Engineer: The target is a DUF3168 domain-containing protein from Bacillaceae.

Target sequence: MINLKDDILNALESNTDLTSNLDIYKGYPAIFPNKAPANQDFNTYIIYQLINNVDIDYADNEALREYIQFQVSVFTKQGSTTLLGDEINSSMKSLGFFRSYIGEMYESDTGYTHISSRWKTKVRKGEK

Starting minibinder: MEISDEQYEALFDMLMEAFKNGDDRKAEVIISILEKLAKEDPNAYLAEYIINRYRIAKARRAAQ

Computed backbone of the complex, before any changes:
């Protein structure tokens, strides 16, 4: 199974227009796989999660590619939702992902505005 | 066996300090501990995060 989590983290945190709007965790932008560390009082942070990874494009009963889907979620109490969404789009497109969904929801229990976006790509097996 | 978030954060601090100081031997020891912990704890999201951070930092240094 091809693992793109390092690539996603690297692309997101290299985008200074994005990271200037994020909180800092141990000297790094608050961008985490799966979930954030407990007991943090972040104003704005990002989670990215693997949603789907399936073999596709078979030849001779061997898959030639993997179809990979990630969710990128922004949680913010005060940040610009349009700016955050645009910068995530720029970073994810640089990795060859295209956006299949974006939605925004206010979470009254936590006070966060939650911007969820889903990203899809096809990657050749043997490319890493 | 369970590792607290505080213990993971201490390992993170030690790892990145060793890396920044060029102490590759210490960094590799800490990484091997984190990799074992991630294997034994199915909910080791903080261990995964720290390993990812180290890999990125190492790749960036190699590209300079």
């Amino acid at each position: 199974m091809i693992n793109l989590k390092d690539d996603i983290l690297n692309a997101l945190e290299s985008n200074t227009d994005l990271t200037s709007n994020l909180d800092i965790y141990k000297g790094y932008p608050a961008i985490f796989p799966n979930k954030a560390p407990a007991n943090q009082d972040f104003n704005t942070y990002i989670i990215y999660q693997l949603i789907n990874n399936v073999d596709i494009d078979y030849a001779d009963n061997e898959a030639l590619r993997e179809y990979i889907q990630f969710q990128v979620s922004v949680f913010t109490k005060q940040g610009s939702t349009t700016l955050l969404g645009d910068e995530i789009n720029s970073s994810m497109k640089s990795l060859g992902f295209f956006r299949s969904y974006i939605g925004e929801m206010y979470e009254s229990d936590t006070g966060y505005t939650h911007i969820s976006s889903r990203w899809k790509t096809k990657v050749r097996k043997g490319e890493k | 066996m369970e590792i607290s978030d505080e213990q993971y954060e201490a390992l993170f601090d030690m790892l990145m300090e060793a890396f920044k100081n060029g102490d590759d031997r210490k960094a590799e020891v800490i990484i091997s501990i984190l990799e074992k912990l991630a294997k034994e704890d199915p909910n080791a999201y903080l261990a995964e995060y720290i390993i990812n951070r180290y890999r990125i930092a190492k790749a960036r240094r190699a590209a300079q």

Analyst: All structures and binding effects here come from computation, not measurement.

Engineer: The first step is Tyr49→Phe with Ile56→Val in the binder. Keep or toss, binding-wise?

Analyst: Either; predicted binding is about the same, so the starting design remains the template. Both positions lie in helix 3. Phe49 keeps the tyrosine's packing against target Tyr25, Phe32 and Pro33, and Val56 keeps the isoleucine's against target Asp6, Leu9 and Asn10. The hydroxyl and the extra carbon seem dispensable.

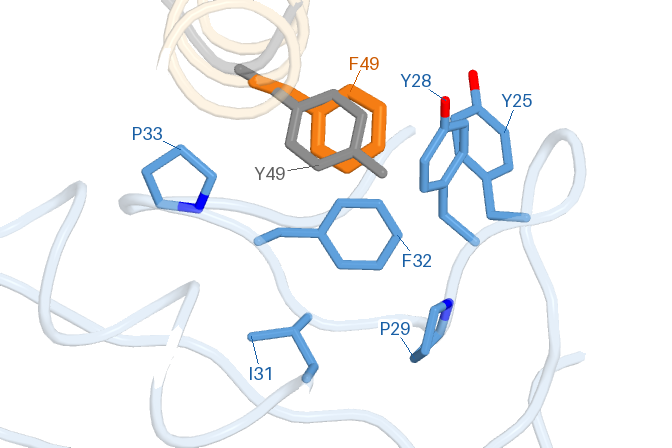
Tyr49→Phe near target Tyr25, Phe32 and Pro33, with the old side chain gray, the new one orange and the target blue. Only one of the repeated predictions is pictured each time, with dashes for its possible hydrogen bonds; the discussion ignores those that don't recur across predictions.

Engineer: What verdict would you give Phe12→Glu with Glu48→Asp?

Analyst: Unfavourable; predicted binding goes down. In the template, Phe12 of helix 1 rests against target Lys26 and Tyr28. Glu48 of helix 3 forms a salt bridge with target Lys5, hydrogen-bonds to Asn34 and lies against Pro33. The variant cannot be placed reliably, so its contacts are unknown, but either the lost ring or the shorter acid could be responsible.

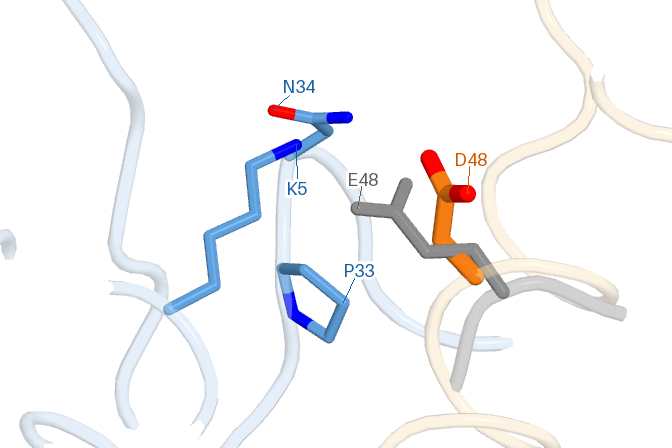
Glu48→Asp beside target Lys5, Pro33 and Asn34.

Engineer: What consequence do Asp5→Gly and Glu9→Arg have for binding?

Analyst: It is predicted to become weaker, with no dependable bound arrangement. In helix 1, Asp5 only grazes target Ala38, while Glu9 hydrogen-bonds to target Tyr25 and packs against it and Lys26. Arginine would put a positive charge near that lysine, and glycine may destabilize the helix.

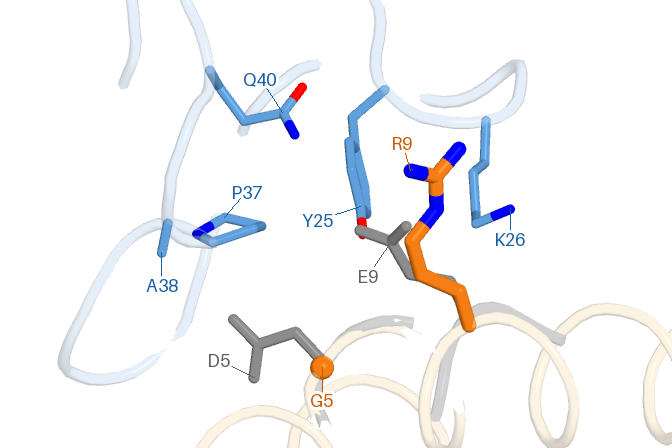
Glu9→Arg and Asp5→Gly with target Tyr25, Lys26 and Ala38.

Engineer: With Arg53→His and Arg55→Lys, is binding tightened or loosened?

Analyst: Loosened, by the look of the prediction. His53 retains the packing on target Leu9 and Tyr28, but trades the salt bridge with target Glu13 for a hydrogen bond and loses the bond to Pro29's backbone. Lys55 hardly reaches target Asp6, Arg55's salt-bridge partner. Binder Arg60 also loses its bridge to target Glu13, and binder Glu48 its bond to target Asn34. Arginine's reach and broad charged tip seem to suit these acids.

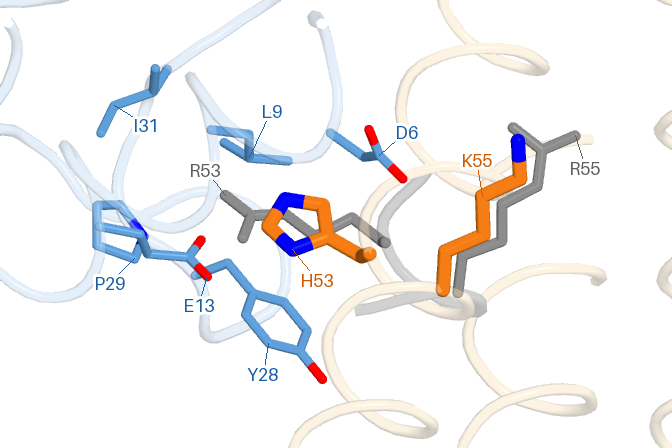
Arg53→His and Arg55→Lys near target Asp6, Leu9, Glu13 and Tyr28.

Engineer: Do Phe12→Ile and Asn52→Asp improve complementarity at the interface?

Analyst: No, modelled binding worsens, and the binder's position becomes uncertain. Isoleucine is hydrophobic but offers no flat ring to target Lys26 and Tyr28. Asn52, in helix 3, lightly brushes target Lys5, Asp6, Leu9, Pro33 and Tyr48. An acid there might be repelled by Asp6 or sit poorly against the nonpolar residues.

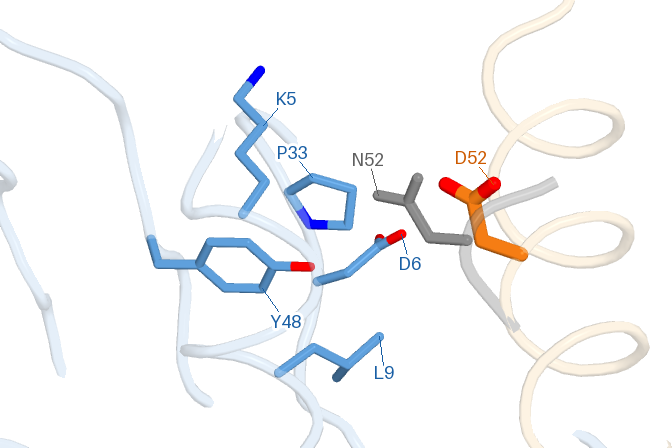
Asn52→Asp among target Lys5, Asp6, Leu9, Pro33 and Tyr48.

Engineer: Would the variant with Leu46→Tyr and Glu48→Ala be preferred over the template?

Analyst: No, the template is expected to bind better. Leu46, in helix 3, leans on target Pro37, whereas Tyr46 packs and hydrogen-bonds with target Tyr25 instead. Ala48 gives up the contacts with target Lys5, Pro33 and Asn34. That loss may outweigh the new bond, though the tyrosine could carry its own cost.

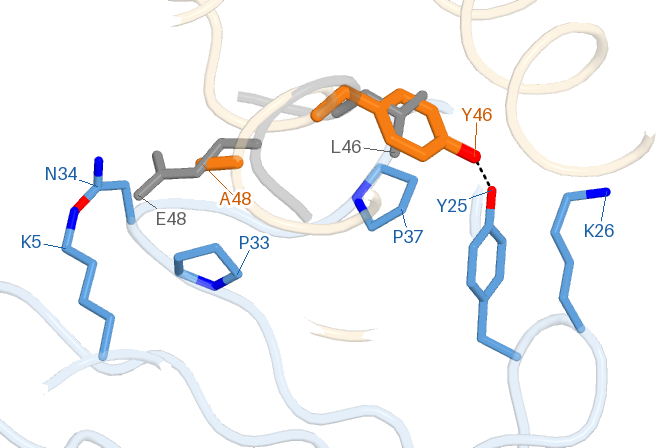
Leu46→Tyr and Glu48→Ala with target Lys5, Tyr25, Asn34 and Pro37.

Engineer: Tyr45→Thr with Ile56→Ser: keep or toss?

Analyst: Toss; predicted binding worsens, and no clear placement emerges. Tyr45, in helix 3, lies against target Lys35, and threonine has much less surface to offer. Serine likewise shrinks the side chain covering target Leu9. Since valine is tolerated at binder position 56, some nonpolar bulk may be what counts there.

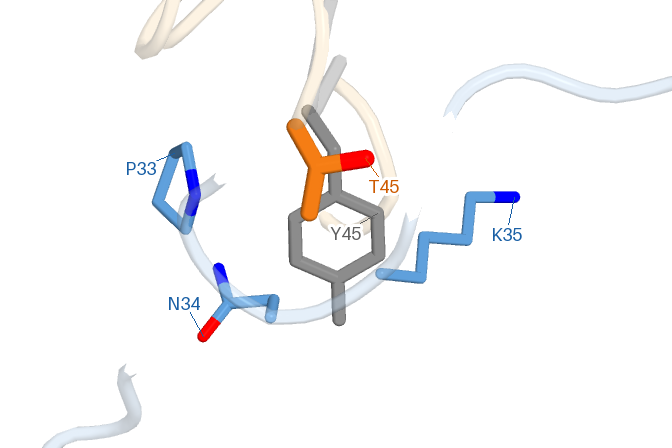
Tyr45→Thr next to target Pro33, Asn34 and Lys35.

Engineer: What is your verdict on Tyr49→Lys with Arg53→Leu?

Analyst: Strongly unfavourable; computed binding drops a long way, leaving the docking unresolved. Lysine brings a charge where a ring meets target Tyr25, Phe32 and Pro33. Leucine can supply neither the salt bridge to target Glu13 nor the bond to Pro29's backbone. Both sites plausibly get the opposite of the chemistry they need.

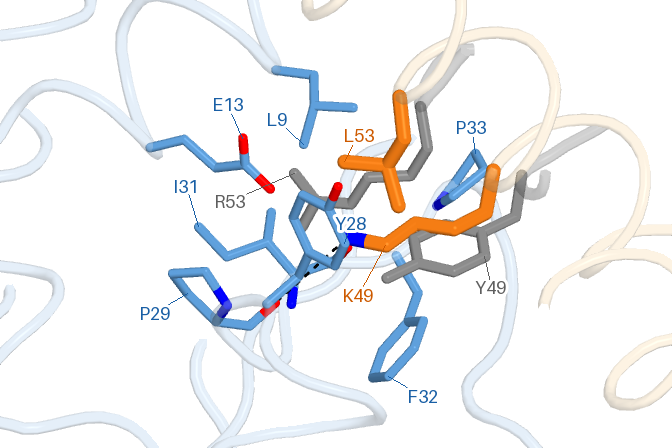
Tyr49→Lys and Arg53→Leu near target Glu13, Pro29, Phe32 and Pro33.

Engineer: What do Glu9→Gln and Arg55→Tyr do to binding?

Analyst: They weaken it in the prediction. Gln9 still sits against target Tyr25 and Lys26, but the hydrogen bond to Tyr25 is gone, perhaps because an amide is a poorer acceptor than a carboxylate. Tyr55 makes only glancing contact with target Asp6 and cannot replace the salt bridge.

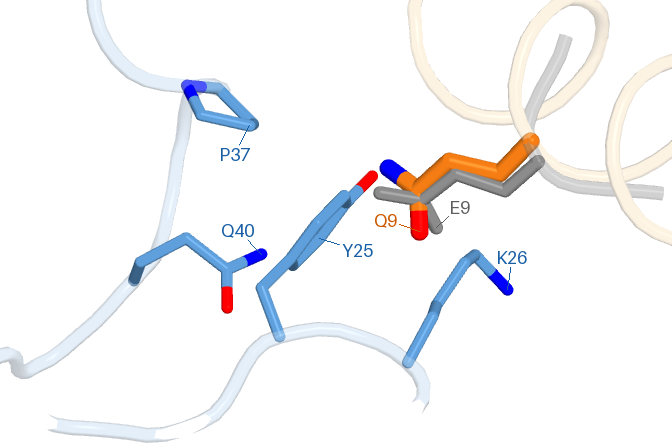
Glu9→Gln beside target Tyr25 and Lys26.

Engineer: Do Phe12→Val and Met16→Phe tighten binding or loosen it?

Analyst: They loosen it, as modelled. Met16, a turn along helix 1 from Phe12, just skims target Tyr28. The pair effectively moves the ring away from its place on target Lys26 and Tyr28, and apparently the new position cannot compensate. The structure is too uncertain to show where Phe16 goes.

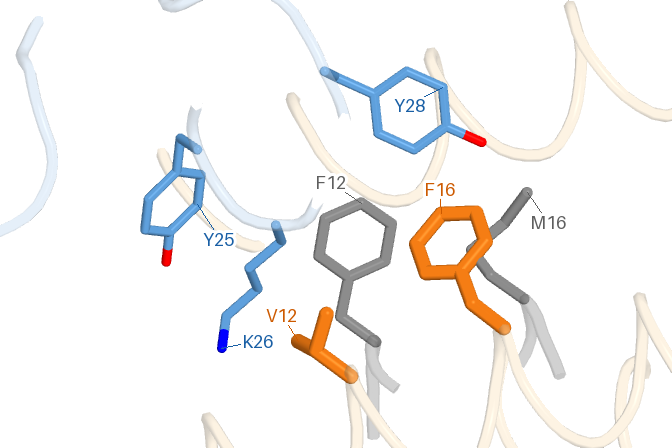
Phe12→Val and Met16→Phe near target Lys26 and Tyr28.

Engineer: Is complementarity improved by Phe12→Ala with Arg55→Val?

Analyst: No, predicted binding is far worse, with no trustworthy complex. Alanine removes the ring that meets target Lys26 and Tyr28, and valine removes the charge that pairs with target Asp6. Weakening both binding helices at once may explain the size of the drop.

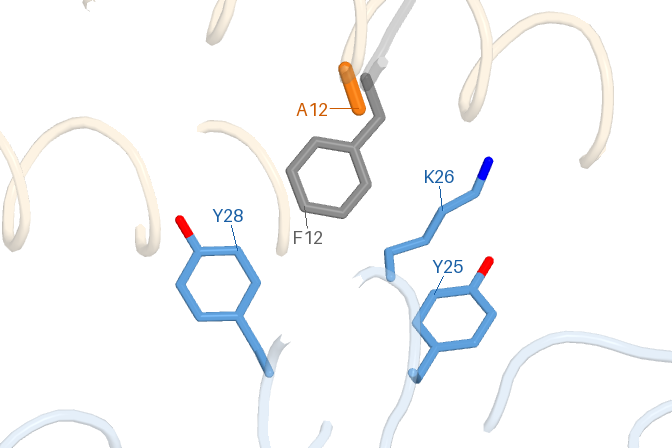
Phe12→Ala beside target Tyr25, Lys26 and Tyr28.

Engineer: Would Phe12→Glu with Tyr45→Ser be preferred for engaging the target?

Analyst: No, the template is predicted to bind far better, and the variant finds no settled position. The rings lying against target Lys26, Tyr28 and Lys35 both disappear. Glu12 might in principle pair with Lys26, but neither variant carrying it suggests that charge can substitute for aromatic packing.

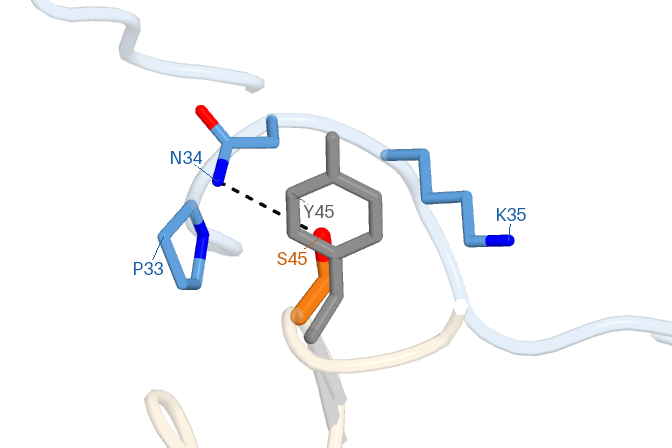
Tyr45→Ser next to target Pro33, Asn34 and Lys35.

Engineer: Keep or toss Glu9→Gln with Glu48→Ser?

Analyst: Toss; binding is expected to worsen, and the new contacts are unclear. The binder loses the acids that engage target Tyr25 on one side and Lys5 and Asn34 on the other. Aspartate, alanine and serine at binder position 48 all appear in losing pairs, which suggests that glutamate's length and charge both matter.

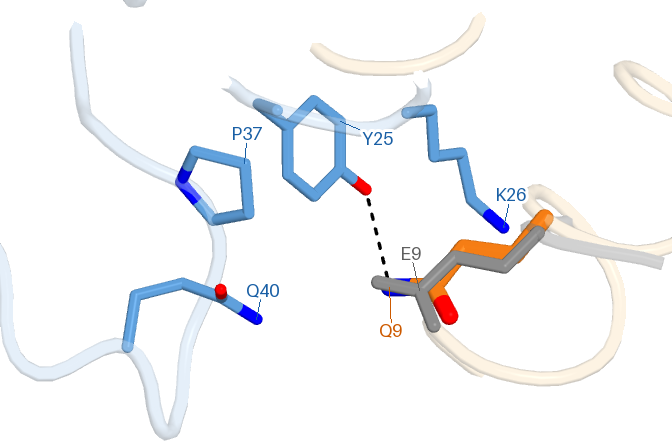
Glu9→Gln with target Tyr25, Lys26, Pro37 and Gln40.

Engineer: How would you judge Asn43→Trp with Leu46→Met?

Analyst: Favourable; predicted binding goes up, and this becomes the template. Binder position 43 lies in a loop and has no consistent target contact with either side chain. Met46 packs against target Pro37, as leucine does. Flexible methionine may fit there more comfortably, but the contacts do not explain the gain or reveal which replacement supplies it.

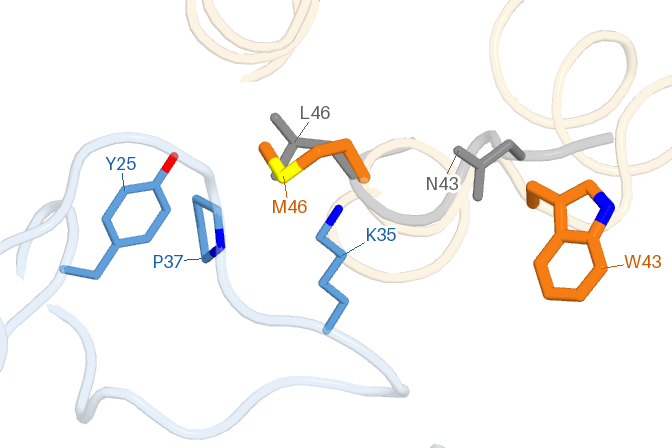
Leu46→Met and Asn43→Trp with target Tyr25, Lys35 and Pro37.

Engineer: What consequence do Asn52→Ile and Ala59→Arg have on that template?

Analyst: Modelled binding becomes much stronger, and both carry forward into a new template. Where Asn52 makes only light contact, Ile52 packs against target Asp6, Leu9 and Pro33. Further along helix 3, Ala59 has no lasting partner, but Arg59 forms a salt bridge with target Asp7. Binder Glu48 and Arg55 lose some packing yet keep their salt bridges. Filling a partly nonpolar gap and pairing another acid could each help.

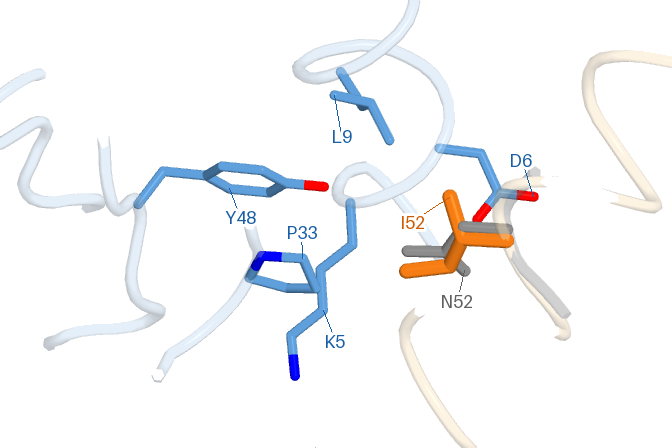
Asn52→Ile among target Lys5, Asp6, Leu9, Pro33 and Tyr48.

Engineer: With Glu48→Asp and Ile56→His added, is binding tighter or looser?

Analyst: Much looser in the prediction, so the template stands. Asp48 keeps none of the contacts with target Lys5, Pro33 and Asn34, probably because it is too short. His56 keeps the packing on target Leu9 and Asn10 and adds Asp6. However, binder Arg59 switches from target Asp7 to Asp6, and binder Arg60 loses its hydrogen bond to target Asn10. A new bond from binder Asp5 to target Ala38's backbone evidently does not compensate.

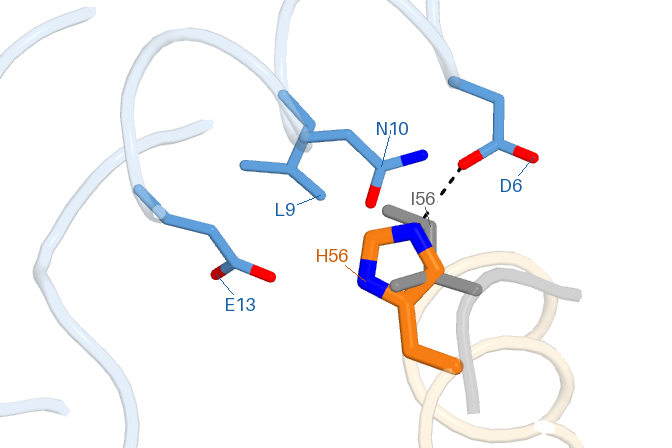
Ile56→His near target Asp6, Leu9, Asn10 and Glu13.

Engineer: Which design is best overall?

Analyst: The one carrying Asn43→Trp, Leu46→Met, Asn52→Ile and Ala59→Arg. It is predicted to bind far better than the starting design, with a confidently modelled interface.

Final sequence: MEISDEQYEALFDMLMEAFKNGDDRKAEVIISILEKLAKEDPWAYMAEYIIIRYRIAKRRRAAQ

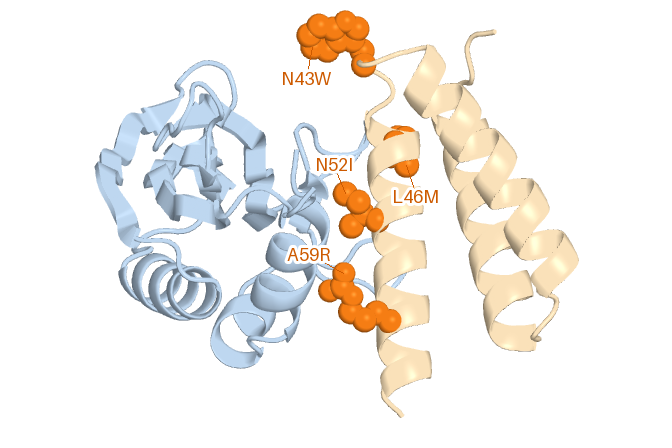
The final complex, with the target pale blue, the binder pale orange and the changed side chains as orange spheres.

Engineer: What does this target want from a binder?

Analyst: The replacements come in pairs, so individual roles are inferred. The predictions favour aromatic rings at binder position 12 against target Lys26 and Tyr28, at 45 against Lys35, and at 49 against Tyr25, Phe32 and Pro33. They favour nonpolar side chains at binder positions 52 and 56 around target Leu9, and at 46 on Pro37.

Around that packing, they favour arginines at binder positions 53, 55, 59 and 60, facing target Asp6, Asp7 and Glu13. Acids belong opposite the other polar sites: binder Glu48 at target Lys5 and Asn34, binder Glu9 at target Tyr25, and binder Asp13 at target Lys26. The predictions argue against stripping away the rings, putting charges into the nonpolar contacts, and shortening or neutralizing the side chains that form salt bridges.